# Side-chain changes in a minibinder against MutT

The target was the DNA mismatch repair protein MutT.

Target sequence: MAPTKACAIVLRQRDNATELLVFRHPLAGIQIVKGKIERGESSQAAALRELWEEAGIRATRVTADLGTWASPYEAQVWALHVCEVTGELPDTWTHRTADDGGLDFEFFWHPLPNAPTAEWHPVFAAAWRLLVARSPGPTAPASPAASSR

Starting binder sequence: QLLVEFYDPKDKNKKISFDSKNGDKILQELSEKYRRVIRYAVEILLDDDDGENTVYKDEEGKFKVLKKTKNYIKVEYNGEEFEIRIKEVEVQ

Predicted structure:
Amino acid sequence: MAPTKACAIVLRQRDNATELLVFRHPLAGIQIVKGKIERGESSQAAALRELWEEAGIRATRVTADLGTWASPYEAQVWALHVCEVTGELPDTWTHRTADDGGLDFEFFWHPLPNAPTAEWHPVFAAAWRLLVARSPGPTAPASPAASSR
Amino acid sequence: QLLVEFYDPKDKNKKISFDSKNGDKILQELSEKYRRVIRYAVEILLDDDDGENTVYKDEEGKFKVLKKTKNYIKVEYNGEEFEIRIKEVEVQ
Repeated sequence: MAPTKACAIVLRQRDNATELLVFRHPLAGIQIVKGKIERGESSQAAALRELWEEAGIRATRVTADLGTWASPYEAQVWALHVCEVTGELPDTWTHRTADDGGLDFEFFWHPLPNAPTAEWHPVFAAAWRLLVARSPGPTAPASPAASSR
Repeated sequence: QLLVEFYDPKDKNKKISFDSKNGDKILQELSEKYRRVIRYAVEILLDDDDGENTVYKDEEGKFKVLKKTKNYIKVEYNGEEFEIRIKEVEVQ
């Protein structure tokens, strides 16, 4: 099925661990940036657009396609895209949305191997299991012995 | 600022209210069932496009939207009905 949502995955390396960018929605729990693919828009473009709208991030490109996911929401297929952001992002920040009376999304980094807590919206806890299975693990980029060769 | 009101008619008409200032704390203190229902319902109500036909199914059960308007959603989770309203309130 064609994807209906684009999920924007942002990763960083910190202390030999891969961390995933997540945010706390003040009414709905911890989530990953996701949004509707608009008519005539690629899923890659939607992922980059949603990062700007929800996080205030100007991502430069999609660097990996983690495929699609038939989500637990019936008829909702997510395209999972790893997005590259130039420069370093802060450890935490708040982005105020323009919609719904101005909600403050609090962004922070989740160590990718750690299981989600009860604070997570359940659909994103399910997405996390996919991300762990499909993302490059911290073992590949975090081997200093390999880089020394 | 948004105020969320959750209503469970089967549990002595239990009503839970929260907003963006206290929502994280209140939701953490609820049962897993209430927390799941509220998070699904609020996310759907705020992200409008698929609302009236939404079905969510996982290992814990099945969530289904029964009725939705701009500020109200009625849902069924594992055979139990719940109602959620969202209101805009002015910050003092």

Nothing here rests on binding measurements; every structure and every effect is a prediction.

## The strand beside target residues P72 to E74

The first step, V55L in the binder's third strand, was predicted to leave binding about the same. V55 rested against target E74 and shared a backbone hydrogen bond with it, and leucine did both as well. A bond between backbones does not involve the side chain directly, and the extra carbon apparently added little. The starting sequence remained the working design.

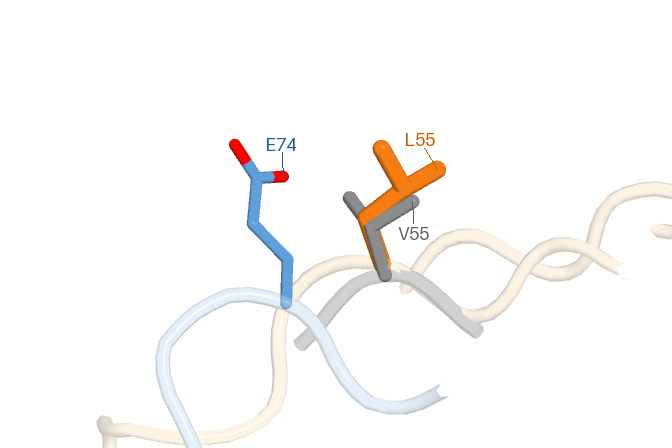
V55L beside target E74, with the old side chain in gray, the new one in orange and the target in blue. Here and below, any dashes link polar atoms that lie close in one sampled model; a bond that most other predictions lack is treated as absent in the text.

K57R, on the same strand, was computed to be neutral and was not kept. The backbone of K57 formed a hydrogen bond with that of target P72, whereas arginine only grazed P72 and E74. The mutation preserved a long, positive side chain, but the contacts did not explain why losing the bond carried no evident cost.

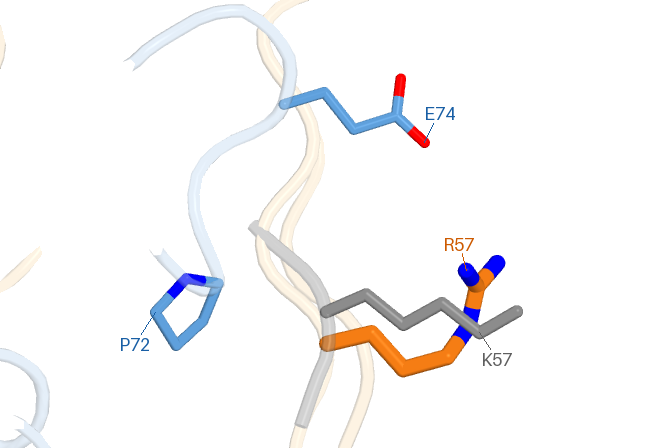
K57R with target residues P72 and E74.

## The helices and first strand, facing the target's loops

The double mutation Q28H/Y40A was predicted to weaken binding. In the binder's first helix, Q28 had made a hydrogen bond to target E119, and histidine found no lasting partner. In the second helix, Y40 had lain against target H121 and P122, while alanine scarcely reached these or Y73. The backbone of binder R39 also lost its hydrogen bond to H121. Replacing a ring with a methyl group plausibly left this patch underfilled, although either mutation could have contributed. Both were dropped.

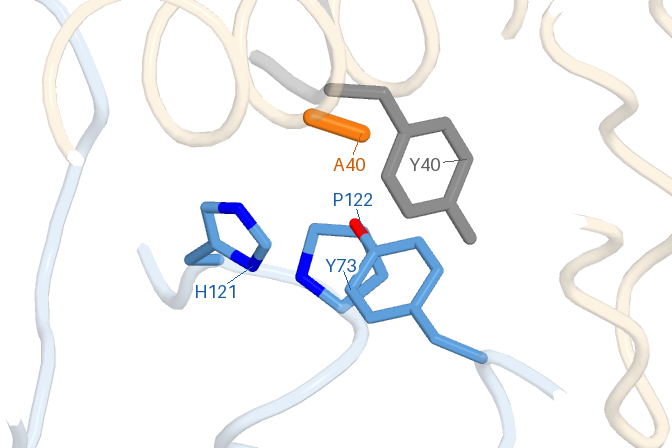
Y40A with target residues Y73, H121 and P122.

Next came L2K/R36E, which was computed to be unfavorable and was set aside. Binder position 2, in the first strand, exchanged a nonpolar contact with target L27 for a contact with target D100. In the second helix, R36 had leaned on target P122, which the shorter glutamate hardly met. Binder E43 gained packing against target Y73, but binder Y40, T54 and Y56 lost theirs against target H121, Y73 and V123, respectively. This step alone could not separate the two mutations.

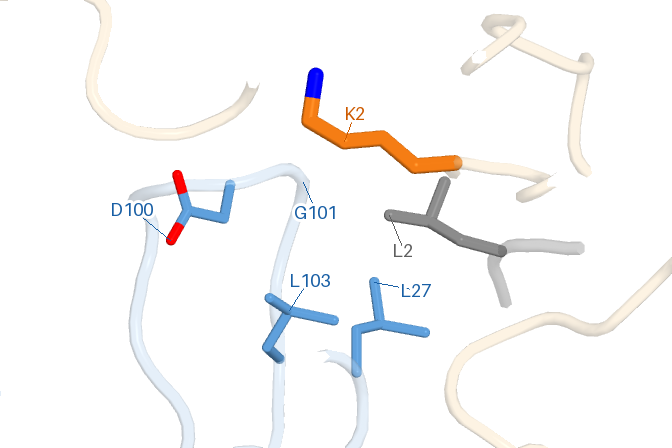
L2K, from the L2K/R36E pair, with target residues L27, D100, G101 and L103.

On its own, L2K made no appreciable difference to predicted binding and was not carried forward. This time lysine lay against target L27 as leucine had, presumably using the hydrocarbon stretch beneath its charged tip. By inference, the preceding loss came from R36E, either alone or in combination with L2K.

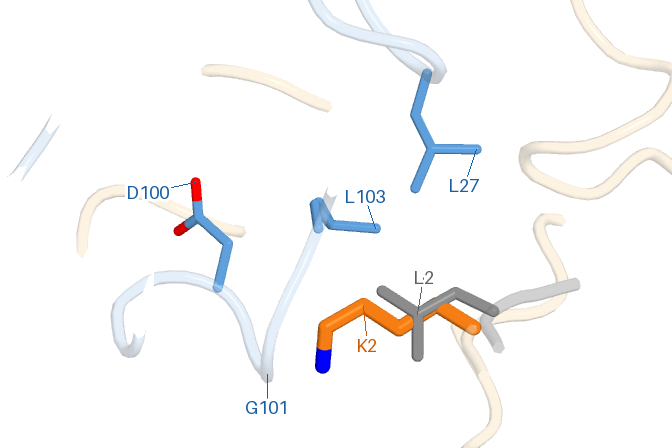
The single mutation L2K with target residues L27, D100, G101 and L103.

At the binder's N-terminus, Q1M was predicted to strengthen binding. Glutamine had only skimmed target G101, whereas methionine formed a backbone-to-backbone hydrogen bond with it. Further away, binder S20 and the binder's own L27 both settled against target L27, and the backbone of binder D24 bonded to that of target P26. Because the gains involved backbone atoms and other residues, methionine may have acted by changing how this side of the binder was seated. Q1M entered the working design.

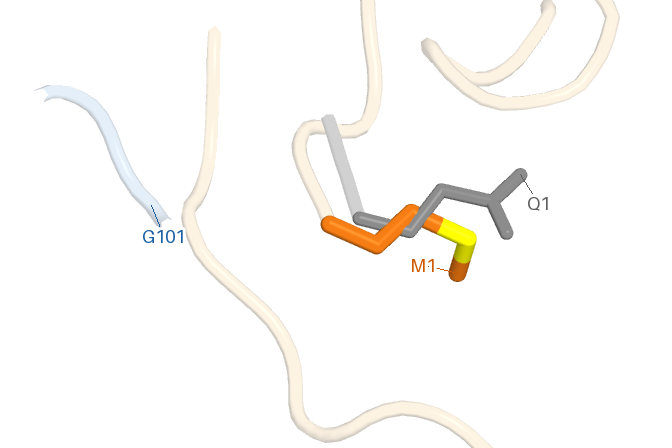
Q1M beside target G101.

## Along the second helix

With Y40L, binding was predicted to strengthen greatly, and the mutation was kept. Leucine covered the same target residues as tyrosine, H121 and P122. The only gain elsewhere was the backbone hydrogen bond between binder K57 and target P72, which had also been present in the starting design. These contacts did not account for so large an effect. One possibility is that a compact, wholly nonpolar side chain fitted the histidine and proline rings better than a bulky, rigid phenol.

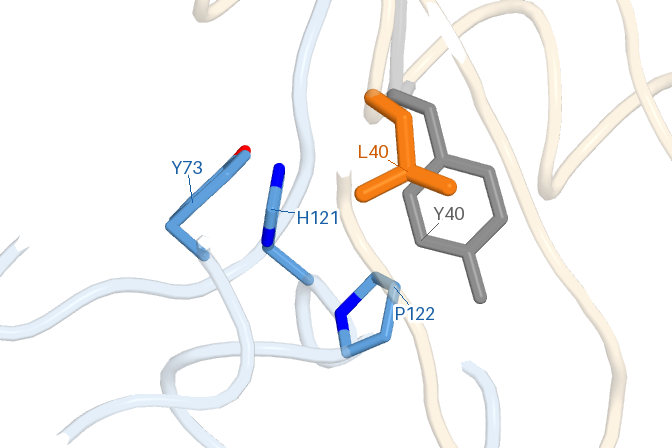
Y40L with target residues Y73, H121 and P122.

The step R36E/L40N was computed to be strongly unfavorable. Glutamate again gave up most of the contact that R36 had with target P122. Asparagine left target H121 and P122 and formed a hydrogen bond to target Y73 instead. Binder E43 switched its hydrogen bond from Y73 to target Q31, and binder D47 gained one to target Q76, while binder Y56 lost both its packing and its hydrogen bond at P122. The new polar bonds apparently could not make up for uncovering the proline, whose ring suits nonpolar neighbors. The working design retained R36 and L40.

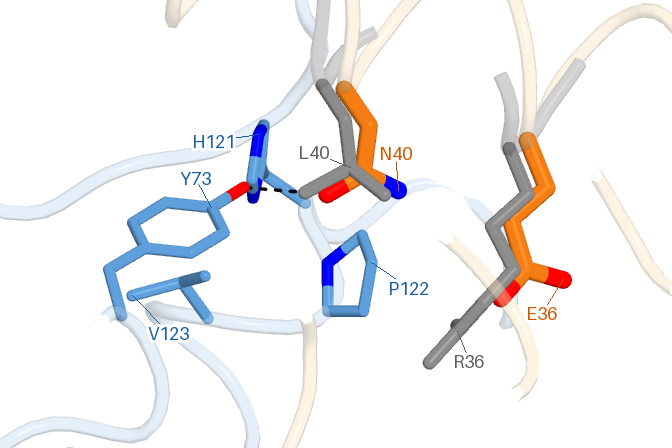
R36E/L40N with target residues Y73, H121, P122 and V123.

L46K, at the end of the second helix, was predicted to weaken binding and was discarded. Leucine had rested on target D100; lysine instead lay against target H25 and formed a salt bridge with target E54. Meanwhile binder E88 came up against the like-charged D100, binder D24 lost its packing with target R24 and its backbone bond to target P26, and binder L40 came away from target H121. A salt bridge must repay the cost of stripping water from its charges, and this one probably could not also offset the disruption around it.

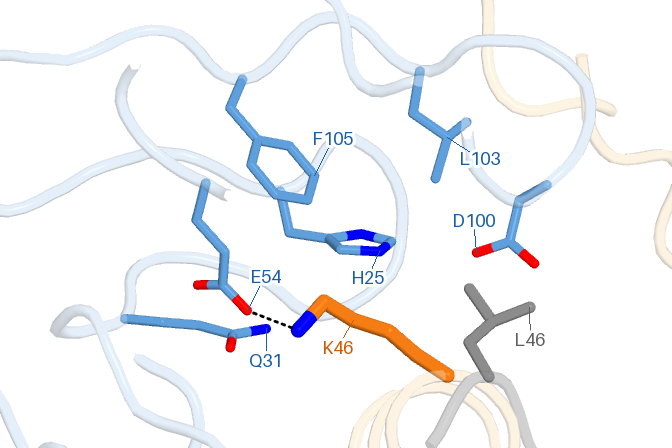
L46K with target residues H25, Q31, E54, D100, L103 and F105.

## Around target L27, K5 and Y73

In the first strand, L2F/V4N was predicted to weaken binding by a wide margin. Binder L2 had touched target L27, D100 and L103, but phenylalanine kept only D100. V4 had also pressed against target L27, which asparagine merely brushed. Binder L27 lost its hold on that leucine too, and hydrogen bonds from binder D24 and R39 to the backbones of target P26 and A118, respectively, disappeared. The likely cause was the loss of nonpolar cover around target L27, though the share of each mutation was unknown. Neither was kept.

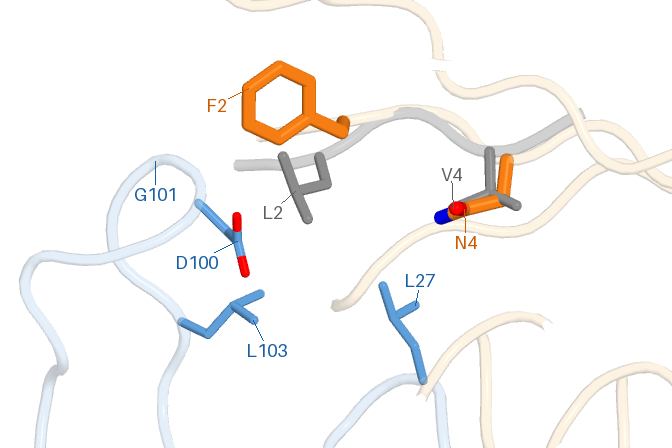
L2F/V4N with target residues L27, D100, G101 and L103.

The computed effect of D47E, in the loop after the second helix, was negligible. Aspartate had formed salt bridges with target K5 and K34, whereas the longer glutamate made only glancing contact with K5. Binder L40 also shifted from target H121 to Y73. These salt bridges may have contributed little, as often happens when water competes for the charges. D47 stayed in the working design.

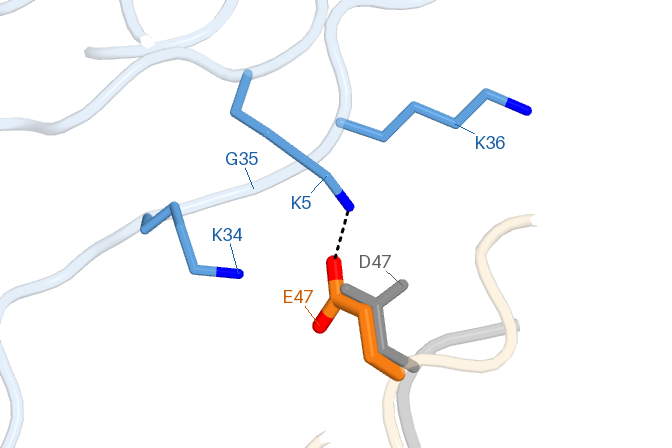
D47E with target residues K5, K34, G35 and K36.

Together, the second-helix mutations L40V/I44Q were computed to be unfavorable and were not adopted. Valine kept target P122 but traded H121 for Y73, and glutamine lay against Y73 as isoleucine had. Across the interface, binder D24 lost its backbone bond to target P26, and binder L27 parted from target L27. Valine is shorter than leucine and less suited to a helix, while glutamine put a polar group beside an aromatic ring. Either could explain the result.

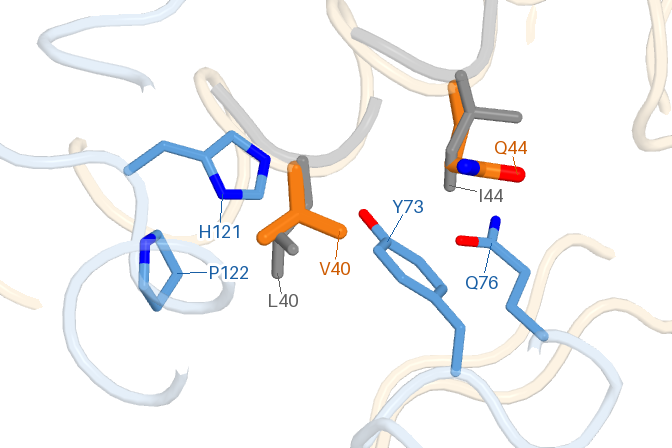
L40V/I44Q with target residues Y73, Q76, H121 and P122.

## The two helices and the loop at binder position 20

For G23F/I44L, the prediction was weaker binding. G23, in the first helix, had been almost out of reach of target P26 and L27, and phenylalanine contacted both. Leucine at position 44 kept the contact with target Y73, which binder L40 now joined. However, binder L2 and S20 lost target L27, and binder D24 lost its packing against target R24. The added ring may have displaced existing partners of this loop, although an effect of I44L could not be excluded. The working design was unchanged.

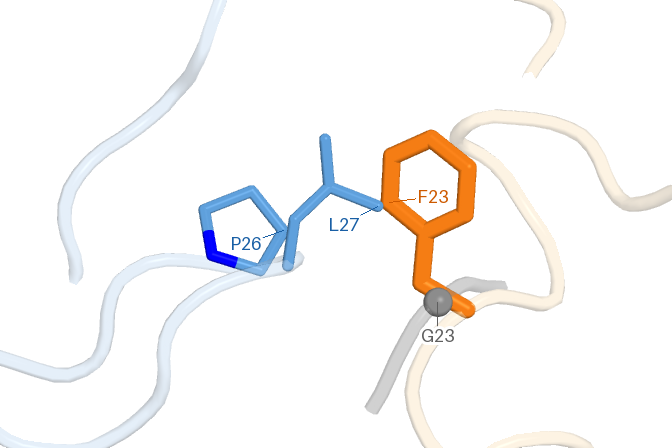
G23F beside target residues P26 and L27.

Q28E was predicted neither to strengthen nor to weaken binding, and it was left out. In the working design at this stage, Q28 made only marginal contact with target E119, and glutamate made no stable contact with the target. An acid would not be drawn toward E119, but there seemed to be little interaction to lose.

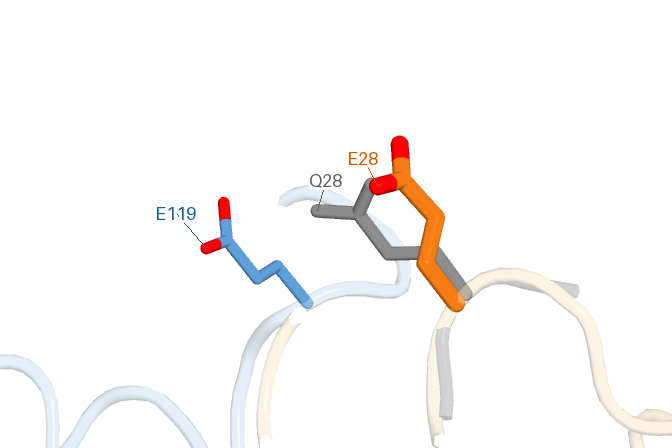
Q28E near target E119.

In the second helix, R39M/E43F was computed to be favorable. R39 had stretched across target A28, G29, E119 and H121, with hydrogen bonds to the backbones of A118 and E119. Methionine gave up those bonds and nestled against target A28, W120, H121 and P122, keeping the bond from its own backbone to H121. E43 had offered a salt bridge to target K34, a hydrogen bond to Y73 and packing against H121. Phenylalanine lay against the same residues and also reached target V123 and F124.

Nearby, binder L40 moved from target H121 to Y73, gaining a hydrogen bond through its backbone, and binder Q28 closed in on target E119. Binder D24 no longer sat near the like charge of E119, while binder D47 lost its salt bridge to K34. This ring-rich patch appeared to prefer nonpolar bulk to charged partners, though neither mutation was tested alone. Both joined the working design.

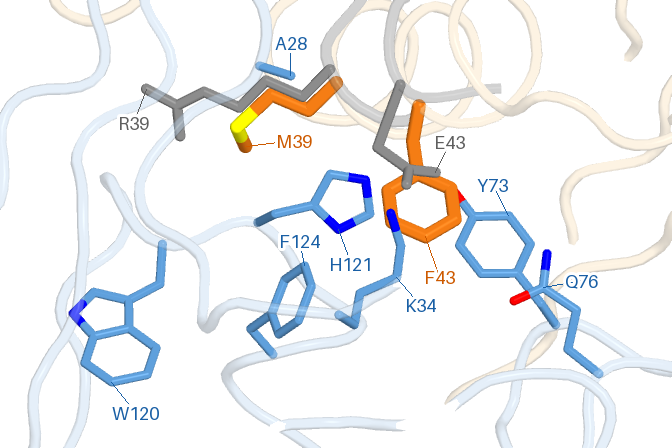
R39M/E43F with target residues A28, K34, Y73, Q76, W120, H121 and F124.

S20D/Q28R left predicted binding essentially where it was. In the loop before the first helix, aspartate kept the contacts of S20 with target P26 and L27 and added target L103. Arginine replaced the hydrogen bond from Q28 to target E119 with a salt bridge, but it also brought its positive charge near target R24. Attraction and repulsion may have canceled, or these positions may simply have mattered little. The pair was not retained.

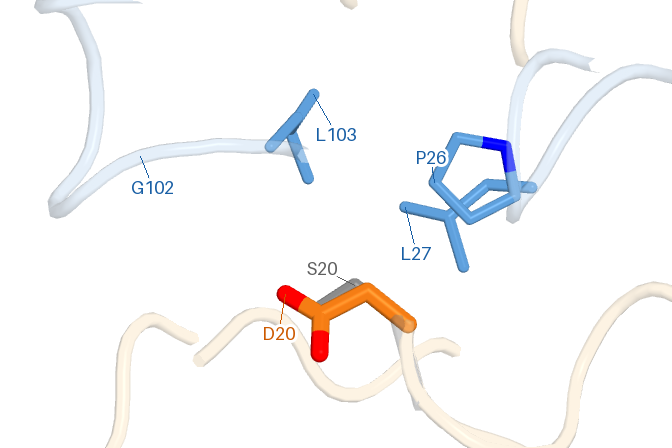
S20D with target residues P26, L27, G102 and L103.

## The whole interface

The best design overall carried Q1M/R39M/Y40L/E43F and was predicted to bind far more strongly than the starting one.

Final binder sequence: MLLVEFYDPKDKNKKISFDSKNGDKILQELSEKYRRVIMLAVFILLDDDDGENTVYKDEEGKFKVLKKTKNYIKVEYNGEEFEIRIKEVEVQ

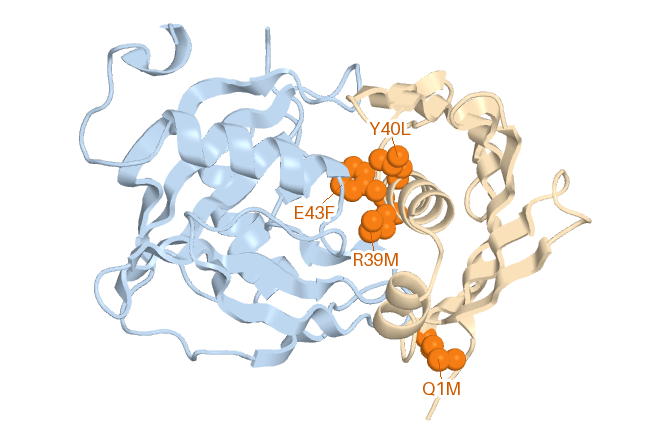
The final complex, with the target in pale blue, the binder in pale orange and the side chains that differ from the start as orange spheres.

The predictions favored a nonpolar helix face against target Y73 and W120 to F124. On the binder, that meant leucine at position 40, the clearest single gain, with methionine at 39 and phenylalanine at 43 as a pair, flanked by the original R36 and I44. Variants with alanine, asparagine or valine at 40, glutamate at 36, or glutamine or leucine at 44 were all computed to be unfavorable, although each carried a second mutation.

The other apparent anchor was target L27, surrounded by binder L2, V4, F18, S20, L27 and V42. Here the predictions favored keeping a mostly nonpolar cover, and they disfavored the pairs that brought phenylalanine to binder position 2 or 23 or asparagine to 4. Methionine was preferred to glutamine at position 1, even though its bond to target G101 was not among the final contacts. Binder T54 to K57 lined target P72 to E74, partly through backbone bonds, and accepted conservative changes at 55 and 57.

Added charge brought no predicted gain at binder positions 2, 20 or 28, and lysine at 46 was unfavorable despite its salt bridge. Above all, the predictions favored well-fitted nonpolar side chains that left the neighboring contacts around target L27 and P122 in place.